Side-chain changes in a nanobody against a type IV secretion system protein

The target is a type IV secretion system protein from Klebsiella pneumoniae.

Target sequence: KDIQLEQTDEIQNQVSQALGEINSLSNRVALAKDSKESQDLANSIQLKSVMLNTLTTQWEMSVKAADKREKVLEAERVKQWNQQQLNAPTADLNNL

Starting nanobody, numbered sequentially along the chain: EVQLVESGGGLVQAGGSLRLSCVASGITISDNIMAWYRQPPGNERDWVATIIRSMLYYADSVKGRFTVSRDNAKNTLYLQMNSLEPEDTATYYCWDITNNIWGQGTLVTVSS

All structures and binding effects here are computed predictions; none is measured.

Round 1. Under W95Y, the interface is predicted to weaken. In the binder's CDR3, W95 lies against target I22, S26 and I45, whereas the variant cannot be placed reliably. Tyrosine's smaller ring probably fails to span this largely nonpolar patch, and tryptophan stays.

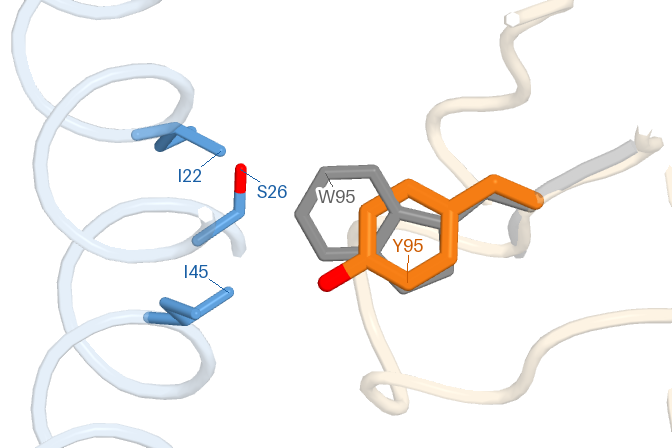
W95Y laid onto the earlier pose near target I22, S26 and I45, with the old side chain gray, the new one orange and target residues blue. The close-ups each come from a single predicted structure, whose polar contacts are dashed; some don't hold up in repeat predictions, and the text doesn't count them.

Round 2. R53Y/N100Q leaves the nanobody a weaker predicted binder and is dropped. R53 in CDR2 rests on target T56, hydrogen-bonds to T57 and forms a salt bridge with E60, while binder N100 in CDR3 only grazes target A42. The variant's pose is uncertain. Losing the charge pair is a plausible cause, although neither change is tested alone.

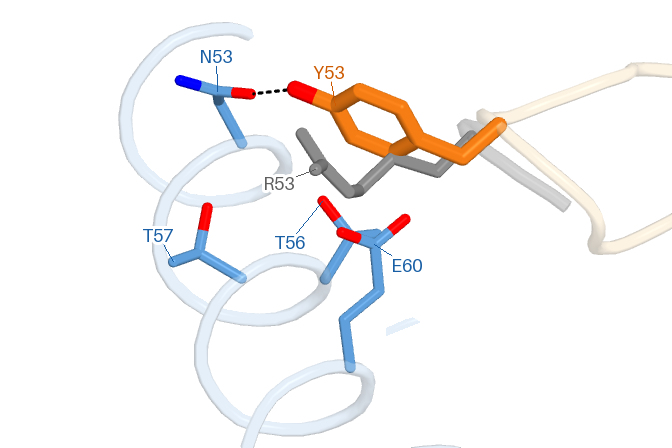
R53Y beside target N53, T56, T57 and E60.

Round 3. For predicted binding, I52M/M55F is harmful, so the starting design stands. In CDR2, I52 sits against target L52 and T56, and binder M55 brushes target T56 and N82. No dependable pose emerges to show whether the flexible methionine or the bulkier phenylalanine is responsible.

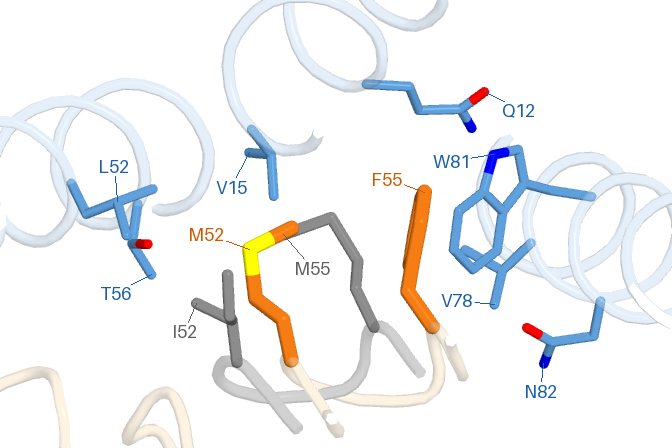
I52M/M55F among target V15, L52, T56, W81 and N82.

Round 4. Relative to the best design so far, I33A/Y57T lowers predicted affinity and is discarded. I33 in CDR1 meets target S49 and L52, and Y57 in CDR2 covers target V15, L19 and W81. Both replacements are smaller and presumably bury less nonpolar surface, but their contacts remain unresolved.

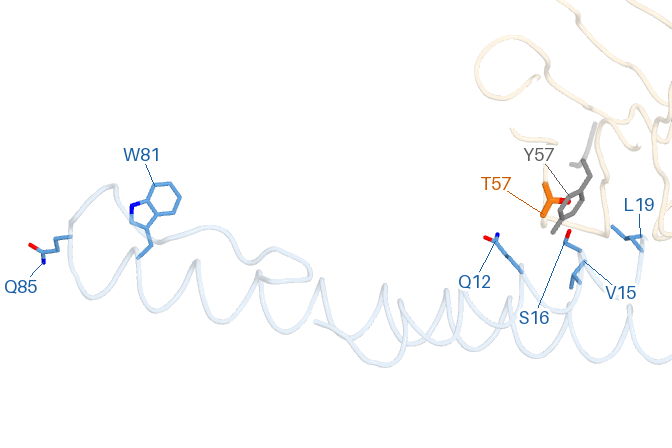
Y57T near target V15, L19 and W81.

Round 5. The predicted binding outlook for Y57L/N100Y is positive, and both changes are carried forward. Binder L57 keeps target V15 and L19 but gives up W81, while binder Y100 replaces a marginal contact with packing against target V29 and I45. The pose shifts: binder S54 gains hydrogen bonds to target E60, binder M55 reaches target W59, and framework W47 leaves target D92, L93 and N94. The new ring on nonpolar helix side chains may supply the gain, but this round cannot isolate it.

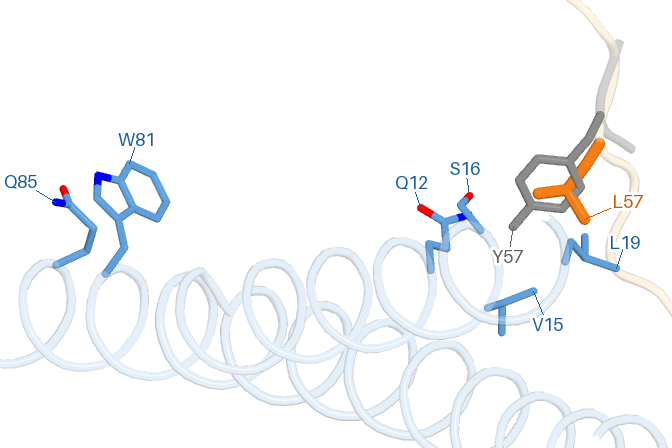
Y57L near target V15, L19 and W81.

Round 6. The computed effect of I52L/Y100N on binding is strongly detrimental, and neither change is kept. The pair removes the ring that covers target V29 and I45 and alters the branching of the side chain against target L52 and T56. Both patches may suffer, though there is no trustworthy pose to confirm it.

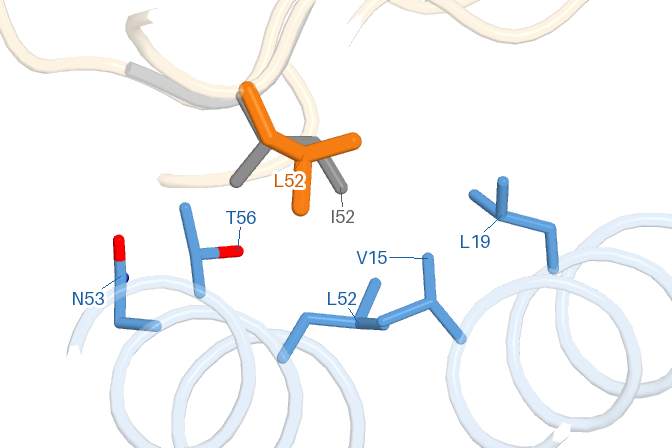
I52L beside target L19, L52 and T56.

Round 7. Under T98N/Y100N, the interface is expected to weaken, and the pair is set aside. In CDR3, N98 preserves threonine's backbone hydrogen bond to target Q46, but binder N100 loses target V29 and I45 and merely skims A42. Binder S54 also loses its backbone bond to target E60, and binder L57 leaves target V15. The pattern again suggests that the ring matters.

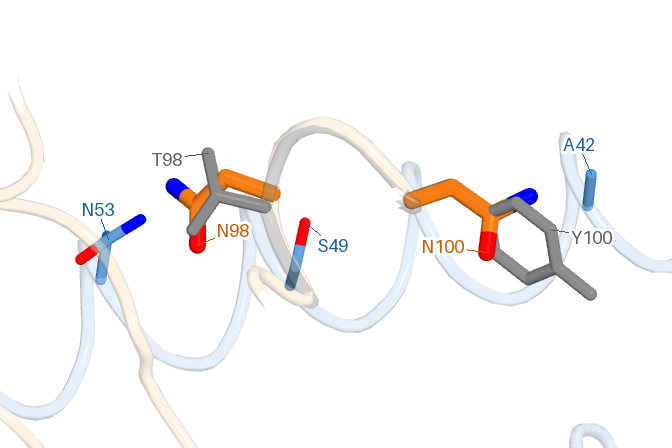
T98N/Y100N near target A42, S49 and N53, with the old binder laid onto the new pose.

Round 8. L57V/T98N leaves predicted binding about equally good, so the round 5 design stays. The shorter V57 holds target L19 but misses V15. Binder N98 lacks the backbone bond to target Q46 and only brushes S49 and N53. These thinner contacts do not explain the unchanged result.

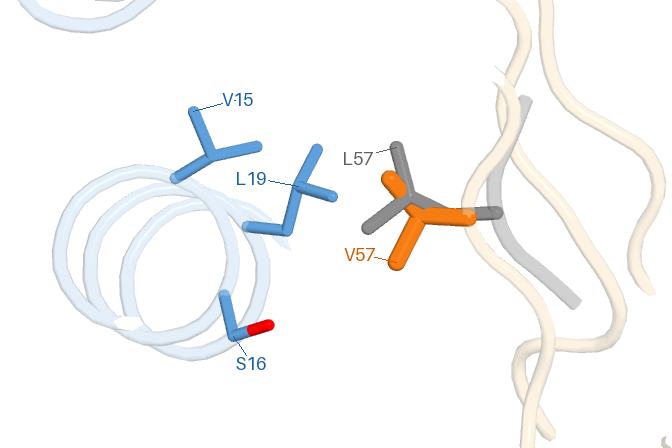
L57V beside target V15, S16 and L19.

Round 9. For modelled binding, I52D/S54T is very harmful and is rejected. Aspartate brings a charge where isoleucine lies against target L52 and T56, and threonine adds a methyl group where serine bonds to target E60. Burying a carboxylate near that glutamate is probably costly, but the variant has no reliable pose and the two effects cannot be separated.

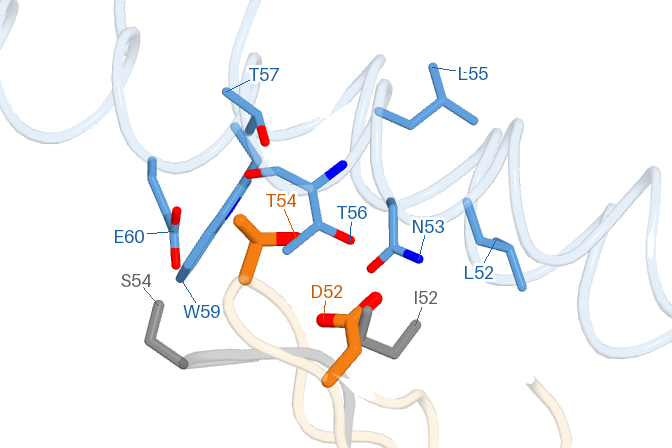
I52D/S54T laid onto the earlier pose near target L52, T56 and E60.

Round 10. Against the best design so far, M55Y/L57I lowers expected affinity and is not retained. Binder Y55 keeps methionine's contacts with target T56 and W59 but trades V15 for E60. Binder I57 also loses target V15, keeping L19, and binder S54 loses its hydrogen bonds to target E60. The ring may disturb those bonds while the valine is left uncovered.

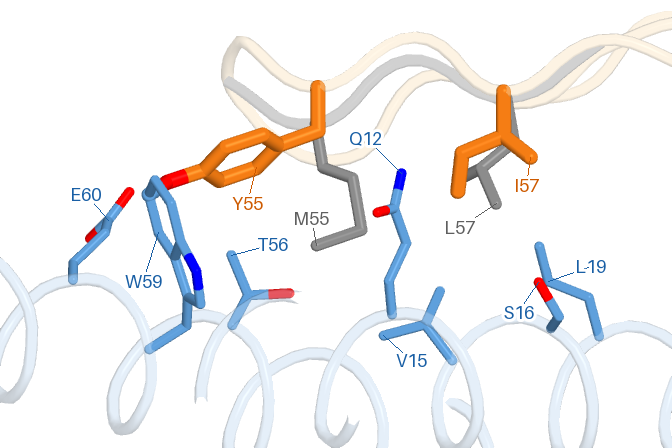
M55Y/L57I among target V15, L19, T56, W59 and E60.

Round 11. The predicted binding outlook for I52F is roughly neutral, and isoleucine stays. Phenylalanine keeps target L52 and T56 and adds L19 in a shifted pose. Binder I33 gains target I22, and framework Y37 exchanges packing against target N23 for hydrogen bonds to N27. Meanwhile binder T50 leaves target L19, and binder S54 loses its backbone bond to target E60. Gains and losses appear to cancel.

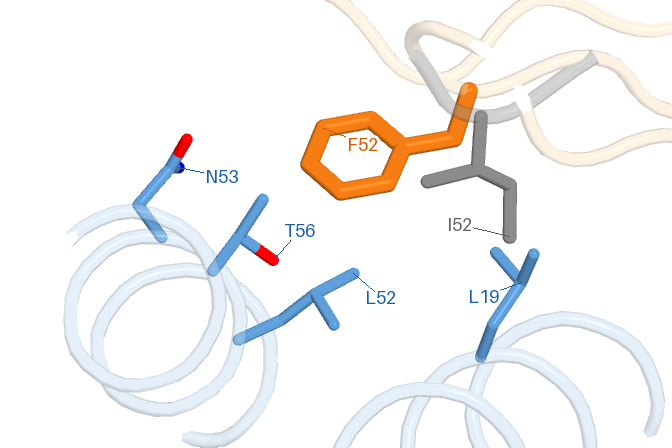
I52F near target L19, L52 and T56, with the old binder laid onto the new pose.

Round 12. The effect of T28I/T98N on predicted binding is favorable, giving a new best design so far. Position 28 in CDR1 makes no lasting contact before or after. Binder N98 keeps the backbone bond to target Q46 and adds hydrogen bonds to S49 and N53, polar partners that suit an amide. Binder D31 gains a backbone bond to target N53, while binder I52 and Y100 reach target L19 and Q46, respectively. Asparagine lacks its added bonds in rounds 7 and 8, so any benefit seems to depend on its surroundings.

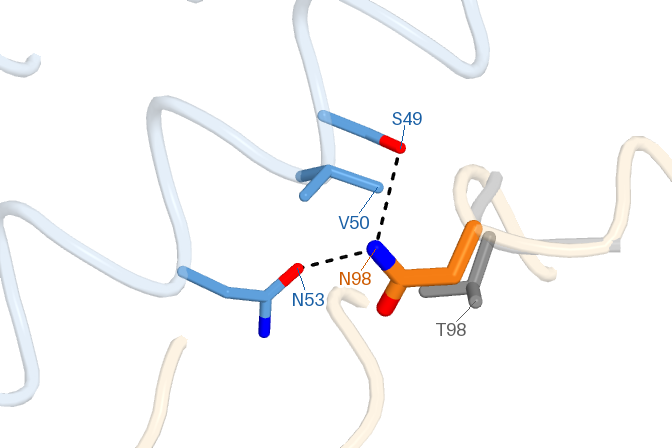
T98N beside target S49, V50 and N53.

Round 13. Under I29V, the modelled interface weakens, so isoleucine remains. Neither residue at this CDR1 position touches the target consistently, yet binder D31 and N98 both lose hydrogen bonds to target N53. The larger side chain may support the loop from within.

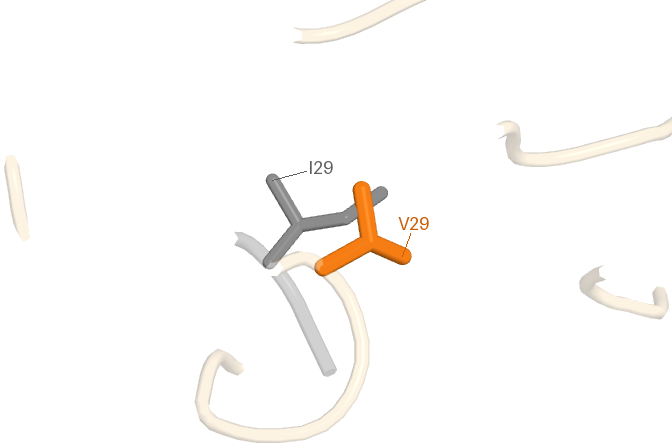
I29V with the old binder laid onto the new pose and no target residue close enough to draw.

Round 14. L56Y/Y100F leaves the nanobody a weaker predicted binder and is dropped. Position 56 in CDR2 has no persistent contact with either side chain. Binder F100 keeps target A42 and I45 but loses V29 and Q46. At target N53, binder R53 gains hydrogen bonds while binder D31 and I33 lose their hold, and binder I52 leaves target L19. The hydroxyl of Y100 may help seat its ring, although L56Y could also contribute.

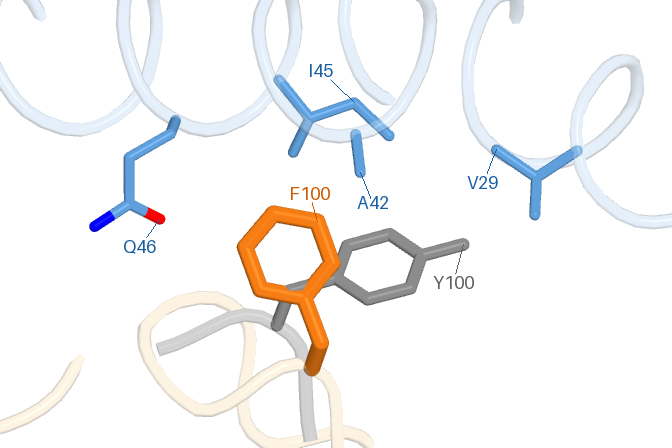
Y100F among target V29, A42, I45 and Q46.

Round 15. For computed binding, D31Q/I52V is harmful, and the round 12 design stands. Binder Q31 only grazes target N53, losing aspartate's backbone bond. The shorter V52 retains target T56 but not L19 or L52, and binder Y100 slips off target V29. Both polar and nonpolar losses may count.

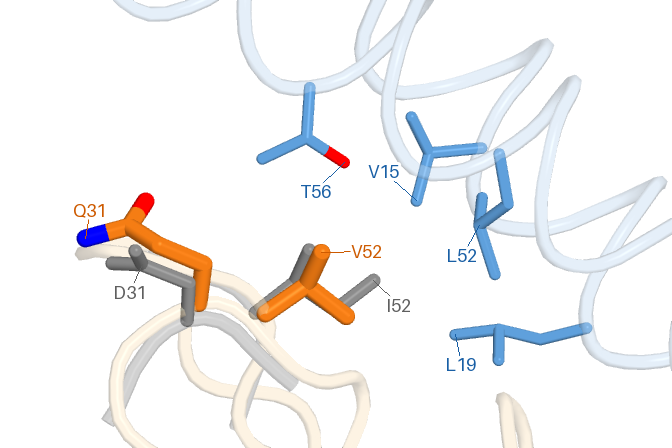
D31Q/I52V with target V15, L19, L52 and T56.

Round 16. With the best design so far as the baseline, L57Y raises predicted affinity and is kept. Leucine by now contacts only target L19, whereas tyrosine covers V15, L19 and W81 and hydrogen-bonds to Q12. Framework W47 regains target D92, L93 and N94. These gains apparently outweigh the loss of binder I52 and R53 packing against target L19 and T56, respectively, and of the backbone bond between binder S54 and target E60. This reversal suggests that N100Y drives the gain in round 5, although the background differs.

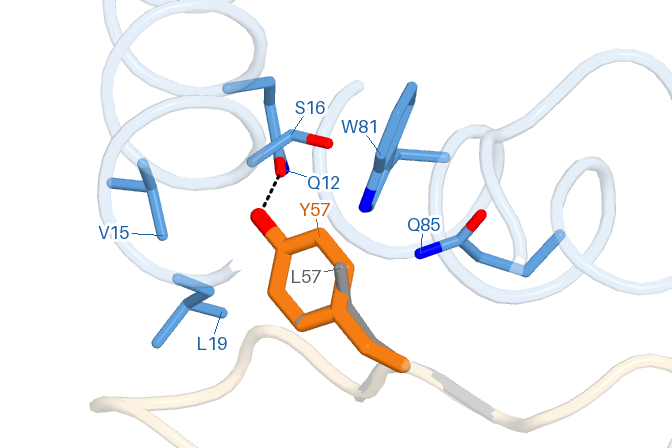
L57Y near target Q12, V15, L19 and W81, with the old binder laid onto the new pose.

The best design overall is that of round 16, which differs from the start by T28I/T98N/N100Y. It is predicted to bind far better than the starting nanobody, with moderate confidence in the modelled interface.

Final sequence: EVQLVESGGGLVQAGGSLRLSCVASGIIISDNIMAWYRQPPGNERDWVATIIRSMLYYADSVKGRFTVSRDNAKNTLYLQMNSLEPEDTATYYCWDINNYIWGQGTLVTVSS

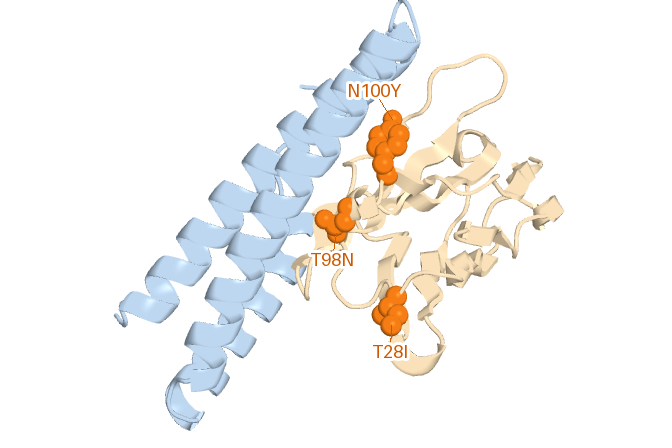
The final complex, with the target pale blue, the binder pale orange and side chains that differ from the start as orange spheres.

The predictions favor large aromatic side chains on the nonpolar patches of the target's helices: binder W95 over target I22 and I45, binder Y57 over target V15, L19 and W81, and binder Y100 over target A42 and I45. Binder position 52 suits isoleucine, or about equally phenylalanine, against target L52 and T56, with binder I33 also covering that leucine.

Among polar contacts, they favor binder R53 paired with target E60, and binder N98, in the company of I28, bonding to target S49 and N53. Binder I29 appears to support the nearby hydrogen bonds indirectly.

They disfavor shrinking binder W95 or I29. On the less direct evidence of paired changes, they also disfavor replacing binder R53 or Y100, placing an aromatic ring at 55, and putting aspartate, valine, leucine or methionine at 52.